Mutating a minibinder against GTP-binding protein 8

The target is GTP-binding protein 8 from Agaricomycetes.

Target sequence: MMSFSATTRHVSPAGLRHLARRHASSSSATSKVFADPKSAEFLAAAATASSIPRLHGLPEVIVTGRANVGKSTLLNAVLGRRNLLNTSKKPGRTQTLNFYRVGSPPGHLVLVDAPGYGSRGRPEWGELFDYYVQNRAELRRVYILFHAKHGLNEVDRMMLSSLDEQCQASAGLKFTVQGIITKVDTLRDSELSKAIKSIQKDIFDAAPTCLPPIITSALEQPHYGVDQVRQSILEACGLGKAETKVYRPP

Starting minibinder sequence: ETEEEKVIVQEVLVMKLRGKLKHLEGEDAEEAQDYFDQLEDAIENGDEAAFERVFAKVKERFLR

Backbone model:
Amino acid sequence: MMSFSATTRHVSPAGLRHLARRHASSSSATSKVFADPKSAEFLAAAATASSIPRLHGLPEVIVTGRANVGKSTLLNAVLGRRNLLNTSKKPGRTQTLNFYRVGSPPGHLVLVDAPGYGSRGRPEWGELFDYYVQNRAELRRVYILFHAKHGLNEVDRMMLSSLDEQCQASAGLKFTVQGIITKVDTLRDSELSKAIKSIQKDIFDAAPTCLPPIITSALEQPHYGVDQVRQSILEACGLGKAETKVYRPP
Amino acid sequence: ETEEEKVIVQEVLVMKLRGKLKHLEGEDAEEAQDYFDQLEDAIENGDEAAFERVFAKVKERFLR
């Protein structure tokens, strides 16, 4: 794997930064938090508000999305693991928030994996998710995932709108929201630009305060966008350099 | 499209092409890597015409 140079900061359009090979430099020491995959560990599962663990103040991010958007695959890629998250999923009546420490003890941050929601809404874990988002002081960002091939459905829009209203009420001081577009490798080459732009517009229409979505593919090598997700998580947790590109809607 | 959006699409296209060609070995893999270097240079230089020319060559050479 080739090593990449660090990028310089500019206030100019982000396109020049891409042209300066910034995507080629992201594997350096700036990703120390994610550098040792073995240091990531499952901490706890919470099925009820009372079982949400008391942790020692590490910043947290939570990830949700429709079932089958590829959430576990992406998060395993972010952590550098093959099956850490897949082994924690439970079918049927029991659905939990799953807490993962990132970094060797005491850790650097906590990644919270929420169950996937269906096209008809969220079952009983929806109240648990809402409680966590409304009450968890450690929460820094909510990530919501969208499959590039399917785009947003009405449940996605309702989730975004609800989260956006909470962010507006606190002016983003409690947490921020960011989209992740997954599985872009499933799109035909000729439809990539239109599909990505359509999803970006739908996200903006439902949630104007949502940060620009990160474009990803993580099922098979080569990956795309996984380092950008790592950098976004570090930024949200106050642990990284803030060189995130900002999407401006048409 | 903005220039940023064009670069993202080009990068995704290169990622997909790498996936399709990951099985190549020996001299074919070296030739493919040279094409990938040219595609990445075209993206870095903002040379959309060069990108499209090289991309078409790779597809014709390896993806009939």
């Amino acid at each position: 794997m080739m090593s990449f140079s660090a990028t310089t900061r500019h206030v100019s359009p982000a396109g020049l930064r891409h042209l300066a090979r910034r995507h080629a430099s992201s594997s350096s020491a700036t990703s120390k938090v994610f550098a040792d995959p073995k240091s990531a560990e499952f901490l706890a599962a919470a099925a009820t508000a009372s079982s949400i663990p008391r942790l020692h103040g590490l910043p947290e991010v939570i990830v949700t999305g429709r079932a089958n958007v590829g959430k576990s695959t992406l998060l395993n890629a972010v952590l550098g693991r093959r099956n850490l998250l897949n082994t924690s999923k439970k079918p049927g009546r029991t659905q939990t928030l799953n807490f993962y420490r990132v970094g060797s003890p005491p850790g650097h941050l906590v990644l919270v994996d929420a169950p996937g929601y269906g096209s008809r809404g969220r079952p009983e874990w929806g109240e648990l998710f809402d409680y966590y988002v409304q009450n968890r002081a450690e929460l820094r960002r909510v990530y919501i995932l969208f499959h590039a091939k399917h785009g947003l459905n009405e449940v996605d829009r309702m989730m975004l709108s609800s989260l956006d209203e909470q962010c507006q009420a606190s002016a983003g001081l409690k947490f921020t929201v960011q989209g992740i577009i997954t599985k872009v490798d499933t799109l035909r080459d000729s439809e990539l630009s239109k599909a990505i732009k359509s999803i970006q517009k739908d996200i903006f229409d439902a949630a104007p305060t949502c940060l620009p979505p990160i474009i990803t593919s993580a099922l098979e090598q080569p990956h795309y966008g996984v380092d950008q997700v790592r950098q976004s998580i570090l930024e949200a947790c106050g642990l990284g350099k803030a060189e995130t590109k900002v999407y401006r809607p048409p | 499209e903005t220039e940023e959006e064009k670069v993202i699409v080009q990068e995704v296209l290169v990622m997909k092409l790498r996936g399709k060609l990951k099985h190549l070995e020996g001299e074919d893999a070296e030739e493919a890597q040279d094409y990938f270097d040219q595609l990445e240079d075209a993206i870095e230089n903002g040379d959309e015409a060069a990108f499209e020319r090289v991309f078409a060559k790779v597809k014709e050479r390896f993806l009939r």

All structures and outcomes described here are computed predictions, and none has been measured in an experiment.

Mutant 1. With p.Val12Phe in the binder's first helix, predicted binding is far weaker. The original valine nestles against the target's Val184, Leu192 and Tyr224, whereas the phenylalanine version cannot be placed reliably on the target. This hydrophobic patch probably lacks room for a ring. The starting sequence remains the working design.

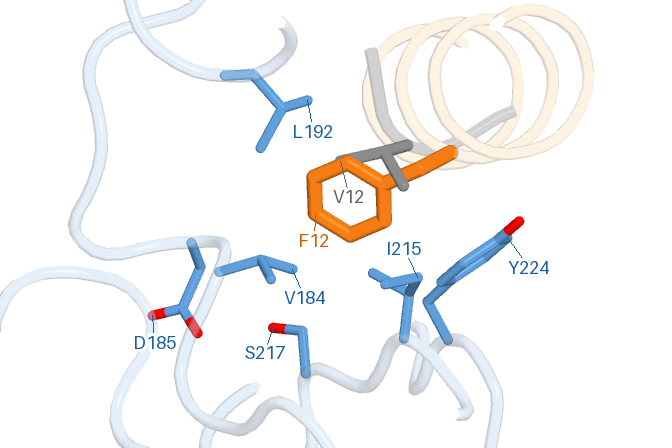
The p.Val12Phe site, with the old side chain in gray, the new one in orange and target residues, including Val184, Leu192 and Tyr224, in blue. Each close-up shows one of several predicted models, with close polar atoms joined by dashes; the discussion ignores those that don't recur across predictions.

Mutant 2. Predicted affinity falls sharply with p.Val12Trp. The valine's snug fit against target Val184, Leu192 and Tyr224 gives way to an uncertain binding mode. Tryptophan is even larger than phenylalanine, which suggests that being hydrophobic cannot make up for excess bulk here. Valine stays.

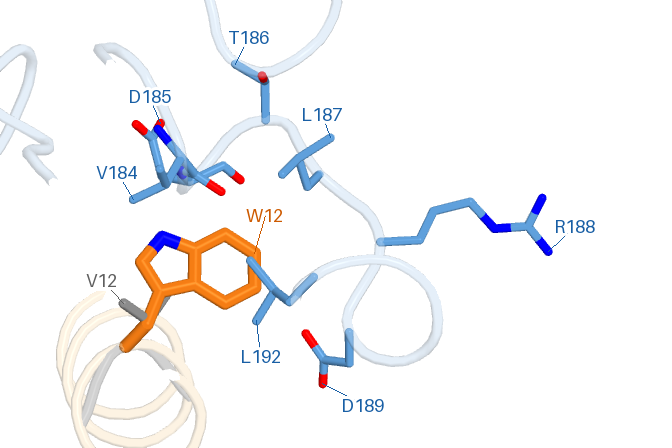
The p.Val12Trp mutant laid onto the earlier pose, near target Val184, Asp185 and Leu192.

Mutant 3. The mutation p.Glu5Asp, in the first helix, leaves predicted binding about the same. The glutamate only grazes target Lys197 and Gln200, and the shorter aspartate grazes Gln200 alone as the binder shifts. The charge is preserved and there seems to be little contact to lose. The mutation is not kept.

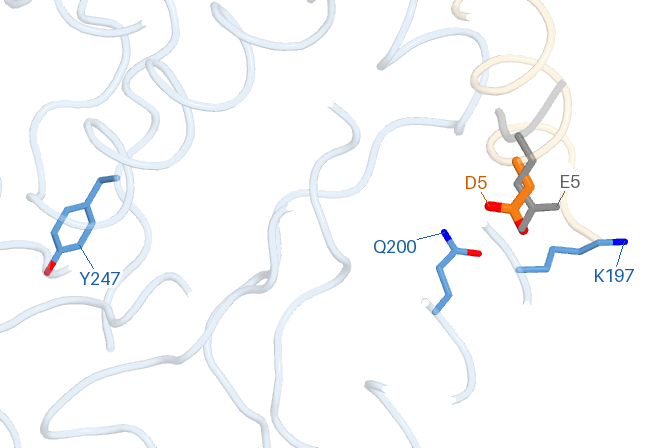
A close-up of p.Glu5Asp with target Lys197, Gln200 and Tyr247.

Mutant 4. In the second helix, p.Glu44Gln leaves predicted affinity essentially unchanged. The glutamate brushes target Arg21, while the neutral glutamine has no lasting partner in the shifted pose. Any attraction between the acid and that arginine apparently counts for little, and the working design keeps Glu44.

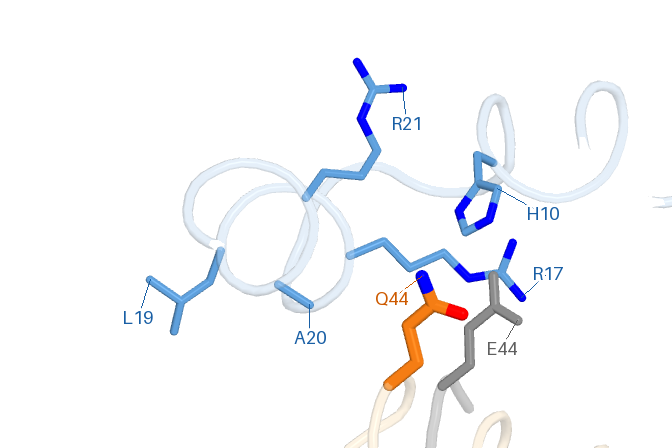
The site of p.Glu44Gln, with target residues including Arg17 and Arg21.

Mutant 5. Predicted binding is stronger with p.Glu40Asp, also in the second helix. The glutamate lies just within reach of target Arg21, and the aspartate makes no consistent target contact, so local contacts do not explain the gain. The pose shifts and binder Lys22 picks up a hydrogen bond to the backbone of target Gln221, hinting at an indirect effect. Asp40 joins the working design.

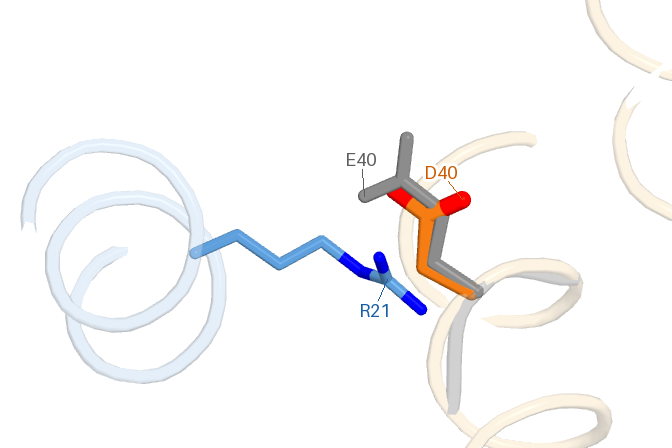
The p.Glu40Asp site and target Arg21, with the old binder laid onto the new pose.

Mutant 6. Back in the first helix, p.Leu13Arg makes predicted affinity rise. The leucine rests against target Asp189 and Leu192 but cannot pair with the aspartate's charge. Arginine still lies against Asp189 and adds a salt bridge to it, a likely source of the gain. As the binder resettles, its Glu5 packs against target Lys197 and its Val9 against target Leu192, while its Lys22 loses the hydrogen bond to target Gln221. Arg13 is carried forward.

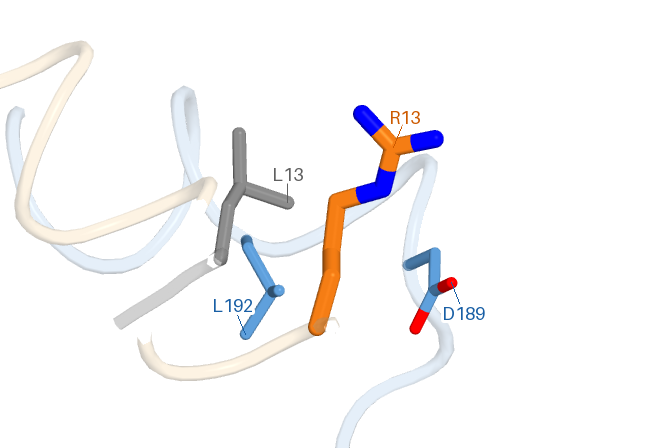
A close-up of p.Leu13Arg beside target Asp189 and Leu192.

Mutant 7. One turn along the helix, p.Lys16Ala gives much weaker predicted binding. The lysine leans on target Asp185, donates a hydrogen bond to the backbone of Leu187 and forms a salt bridge with Asp189. Alanine has neither the reach nor the charge for these roles, which is probably why no convincing complex emerges. The binder keeps Lys16.

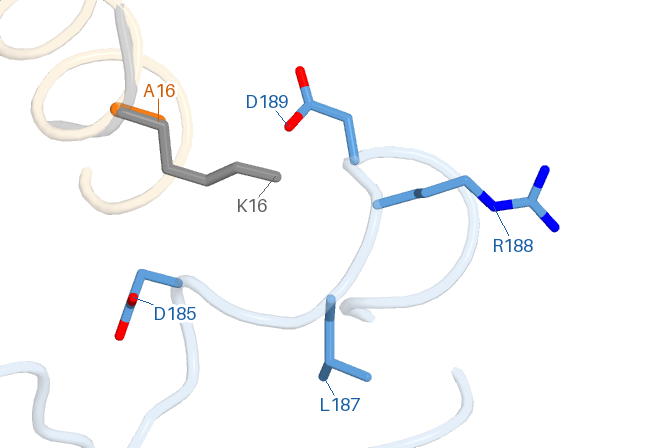
The p.Lys16Ala mutant laid onto the earlier pose, with target Asp185, Leu187, Arg188 and Asp189.

Mutant 8. Predicted affinity rises with p.Gly19Arg, late in the first helix. Glycine, having no side chain, only skims target Gln221 and Pro222. Arginine forms a salt bridge with target Asp185, lies along Glu220 and Pro222, and hydrogen bonds to the Ser217 side chain and the backbones of Ser217, Glu220 and Pro222. Its charged tip, rich in hydrogen bond donors, seems well matched to the oxygens of this loop. The pose shifts and binder Met15 loses contact with target Ser217. Arg19 enters the working design.

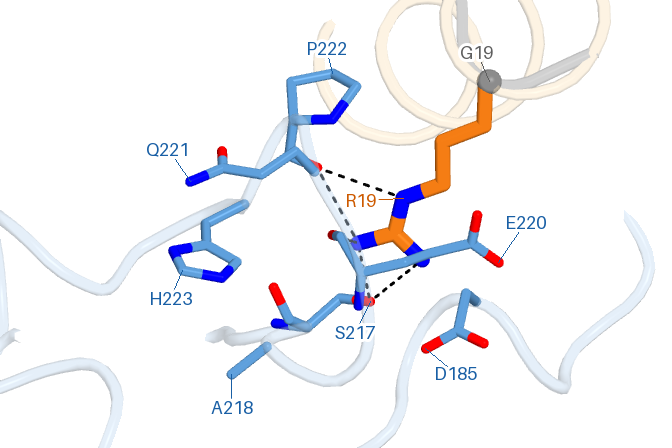
The p.Gly19Arg site with target Asp185, Ser217, Glu220 and Pro222, the old binder laid onto the new pose.

Mutant 9. With p.Glu11Ser in the first helix, predicted binding holds roughly steady. The glutamate packs against and hydrogen bonds to target Tyr224. Serine keeps the packing but, in a shifted pose, also touches target His23 and bonds to its backbone instead. Binder Glu3 meets target Val11, and binder Glu4 gains packing with target Leu19 and a salt bridge with target Arg22. Meanwhile, binder Glu1 and Met15 lose target Lys197 and Pro222, respectively. These gains and losses may cancel out. Glu11 is retained.

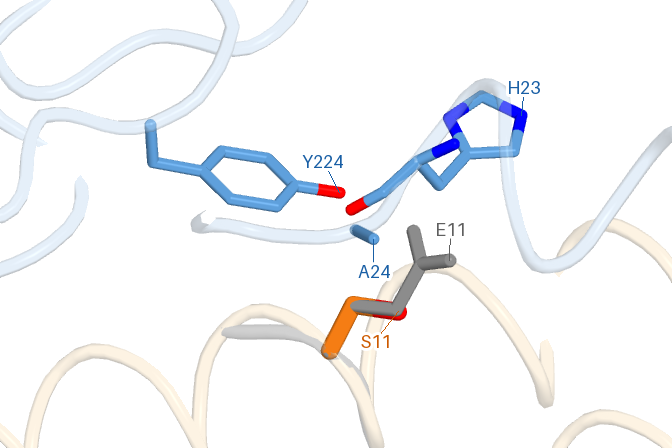
The p.Glu11Ser site with target His23, Ala24 and Tyr224, the old binder laid onto the new pose.

Mutant 10. The first-helix mutation p.Val9His brings a steep fall in predicted affinity. Valine sits against target Leu192 and Ser193, whereas histidine keeps only Leu192. The binder moves, so that target Lys197 loses binder Glu1 and forms a salt bridge with binder Glu5. A larger, more polar ring probably fits poorly against this target helix, and the mutation is dropped.

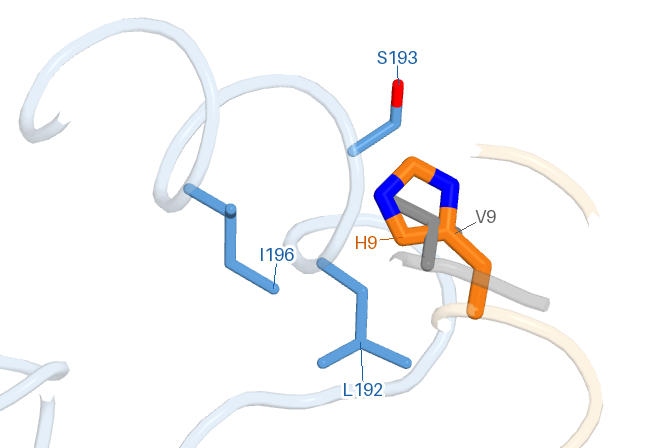
A close-up of p.Val9His with target Leu192, Ser193 and Ile196.

Mutant 11. Predicted affinity is about the same after p.Asp37Glu in the second helix. Although the pose shifts, neither acid makes lasting contact with the target, so the extra length appears to offer nothing. The working design keeps Asp37.

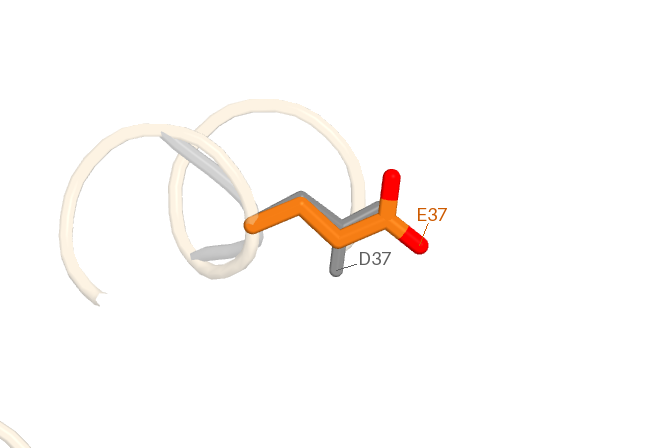
The p.Asp37Glu site, with the old binder laid onto the new pose and no target residue close enough to draw.

Mutant 12. In the loop after the first helix, p.Lys22Arg makes no real difference to predicted binding. In the working design, the lysine forms a salt bridge with target Glu220 and once again hydrogen bonds to the backbone of Gln221. Arginine does the same, suggesting that either long, positive side chain can serve. Lysine stays.

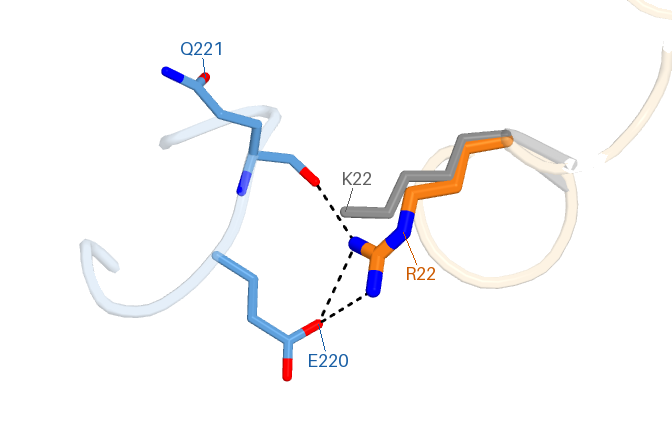
The p.Lys22Arg site beside target Glu220 and Gln221, with the old binder laid onto the new pose.

Mutant 13. With p.Asp37Ser, predicted affinity stays about level. Serine removes a negative charge from the second helix, but like aspartate it has no stable partner on the target. This position seems to matter little to the interface, and the mutation is not adopted.

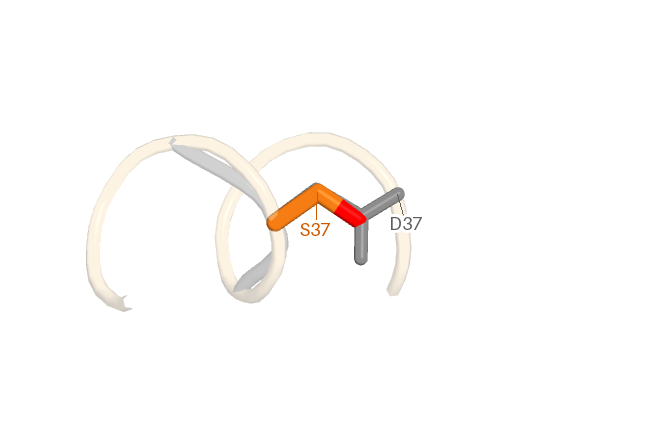
The p.Asp37Ser site, with the old binder laid onto the new pose and no target residue near enough to show.

Mutant 14. Predicted binding is weaker with p.Arg19Leu. Leucine preserves the packing against target Glu220 and Pro222 but gives up the salt bridge to Asp185 and the hydrogen bonds to the loop. Binder Met15 gains contact with target Asp185 and Ser217, evidently too little to compensate. The comparison suggests that arginine's polar tip contributes something that filling the space does not. Arg19 remains.

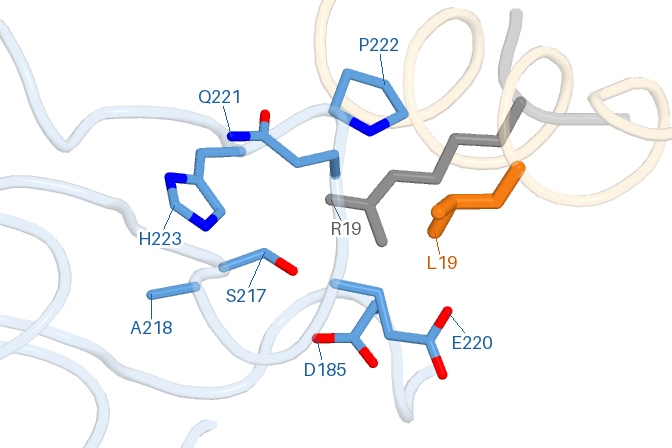
A close-up of p.Arg19Leu with target residues including Asp185, Ser217, Glu220 and Pro222.

Mutant 15. After p.Met15Glu in the first helix, predicted affinity falls a long way. Methionine lies across the rings of target Pro222 and Tyr224, while the glutamate version finds no dependable pose. The likely problem is a negative charge placed on a largely nonpolar surface, close to the target's acidic Asp185 and Glu220. Met15 is kept.

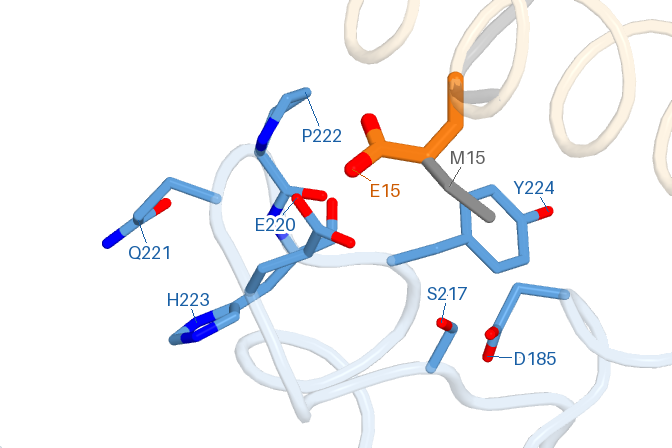
The p.Met15Glu mutant laid onto the earlier pose, near target Asp185, Glu220, Pro222 and Tyr224.

Mutant 16. The mutation p.Val12Lys makes predicted binding far weaker. Without the valine against target Val184, Leu192 and Tyr224, the binder has no well-defined placement. Lysine is long and its charge is costly to bury. Together with the aromatic mutants, this points to a site suited to a small hydrophobic residue, and Val12 stays.

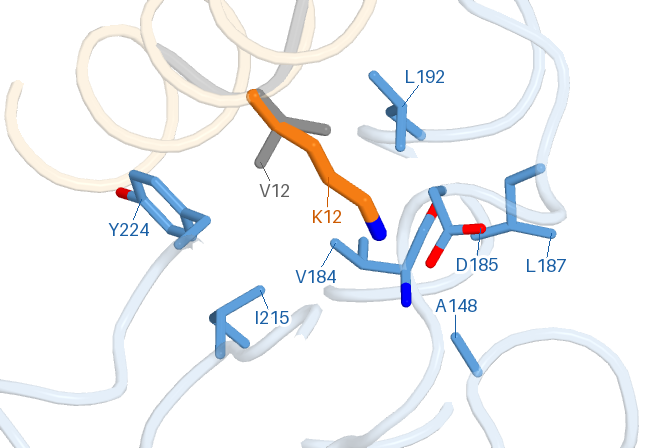
The p.Val12Lys mutant laid onto the earlier pose, near target Val184, Leu192 and Tyr224.

The best design overall carries p.Leu13Arg/p.Gly19Arg/p.Glu40Asp. Its predicted binding is far stronger than that of the starting design, and its interface is modelled with confidence.

Final sequence: ETEEEKVIVQEVRVMKLRRKLKHLEGEDAEEAQDYFDQLDDAIENGDEAAFERVFAKVKERFLR

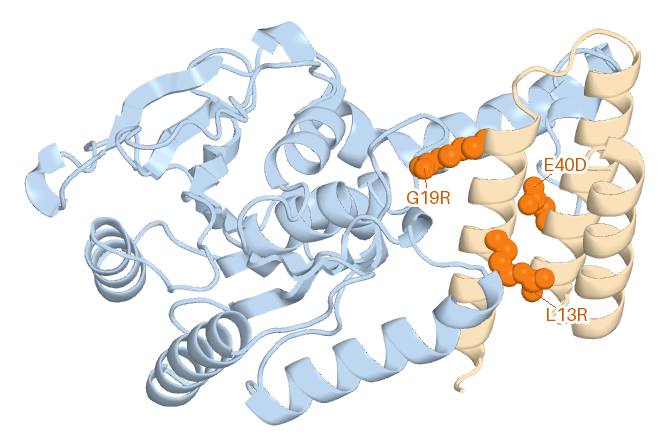
The whole final complex, with the target in pale blue, the binder in pale orange and the side chains that differ from the start as orange spheres.

For this target, the predictions favor a helix with a closely fitting hydrophobic face. Binder Val12 sits against target Val184, Leu192 and Tyr224, binder Val9 against target Leu192 and Ser193, and binder Met15 against target Pro222 and Tyr224. Positions 9 and 12 appear to need compact nonpolar side chains, and position 15 prefers methionine to an acid. Binder Ile8 and Arg18 also touch target Ile215 and Pro222, respectively, though no mutant tests them.

Beside that face, the predictions favor long, positive side chains that meet the target's acids and loop backbone. Binder Arg13 and Lys16 pair with target Asp189, binder Arg19 engages target Asp185 and the loop from Ser217 to Pro222, and either lysine or arginine at binder position 22 pairs with target Glu220. Binder Asp40 is favored for unclear reasons, while positions 5, 11, 37 and 44 tolerate the substitutions tried. The changes to avoid in the binder are bulky or charged residues at 12, histidine at 9, a negative charge at 15, and loss of the positive, hydrogen-bonding side chains at 16 and 19.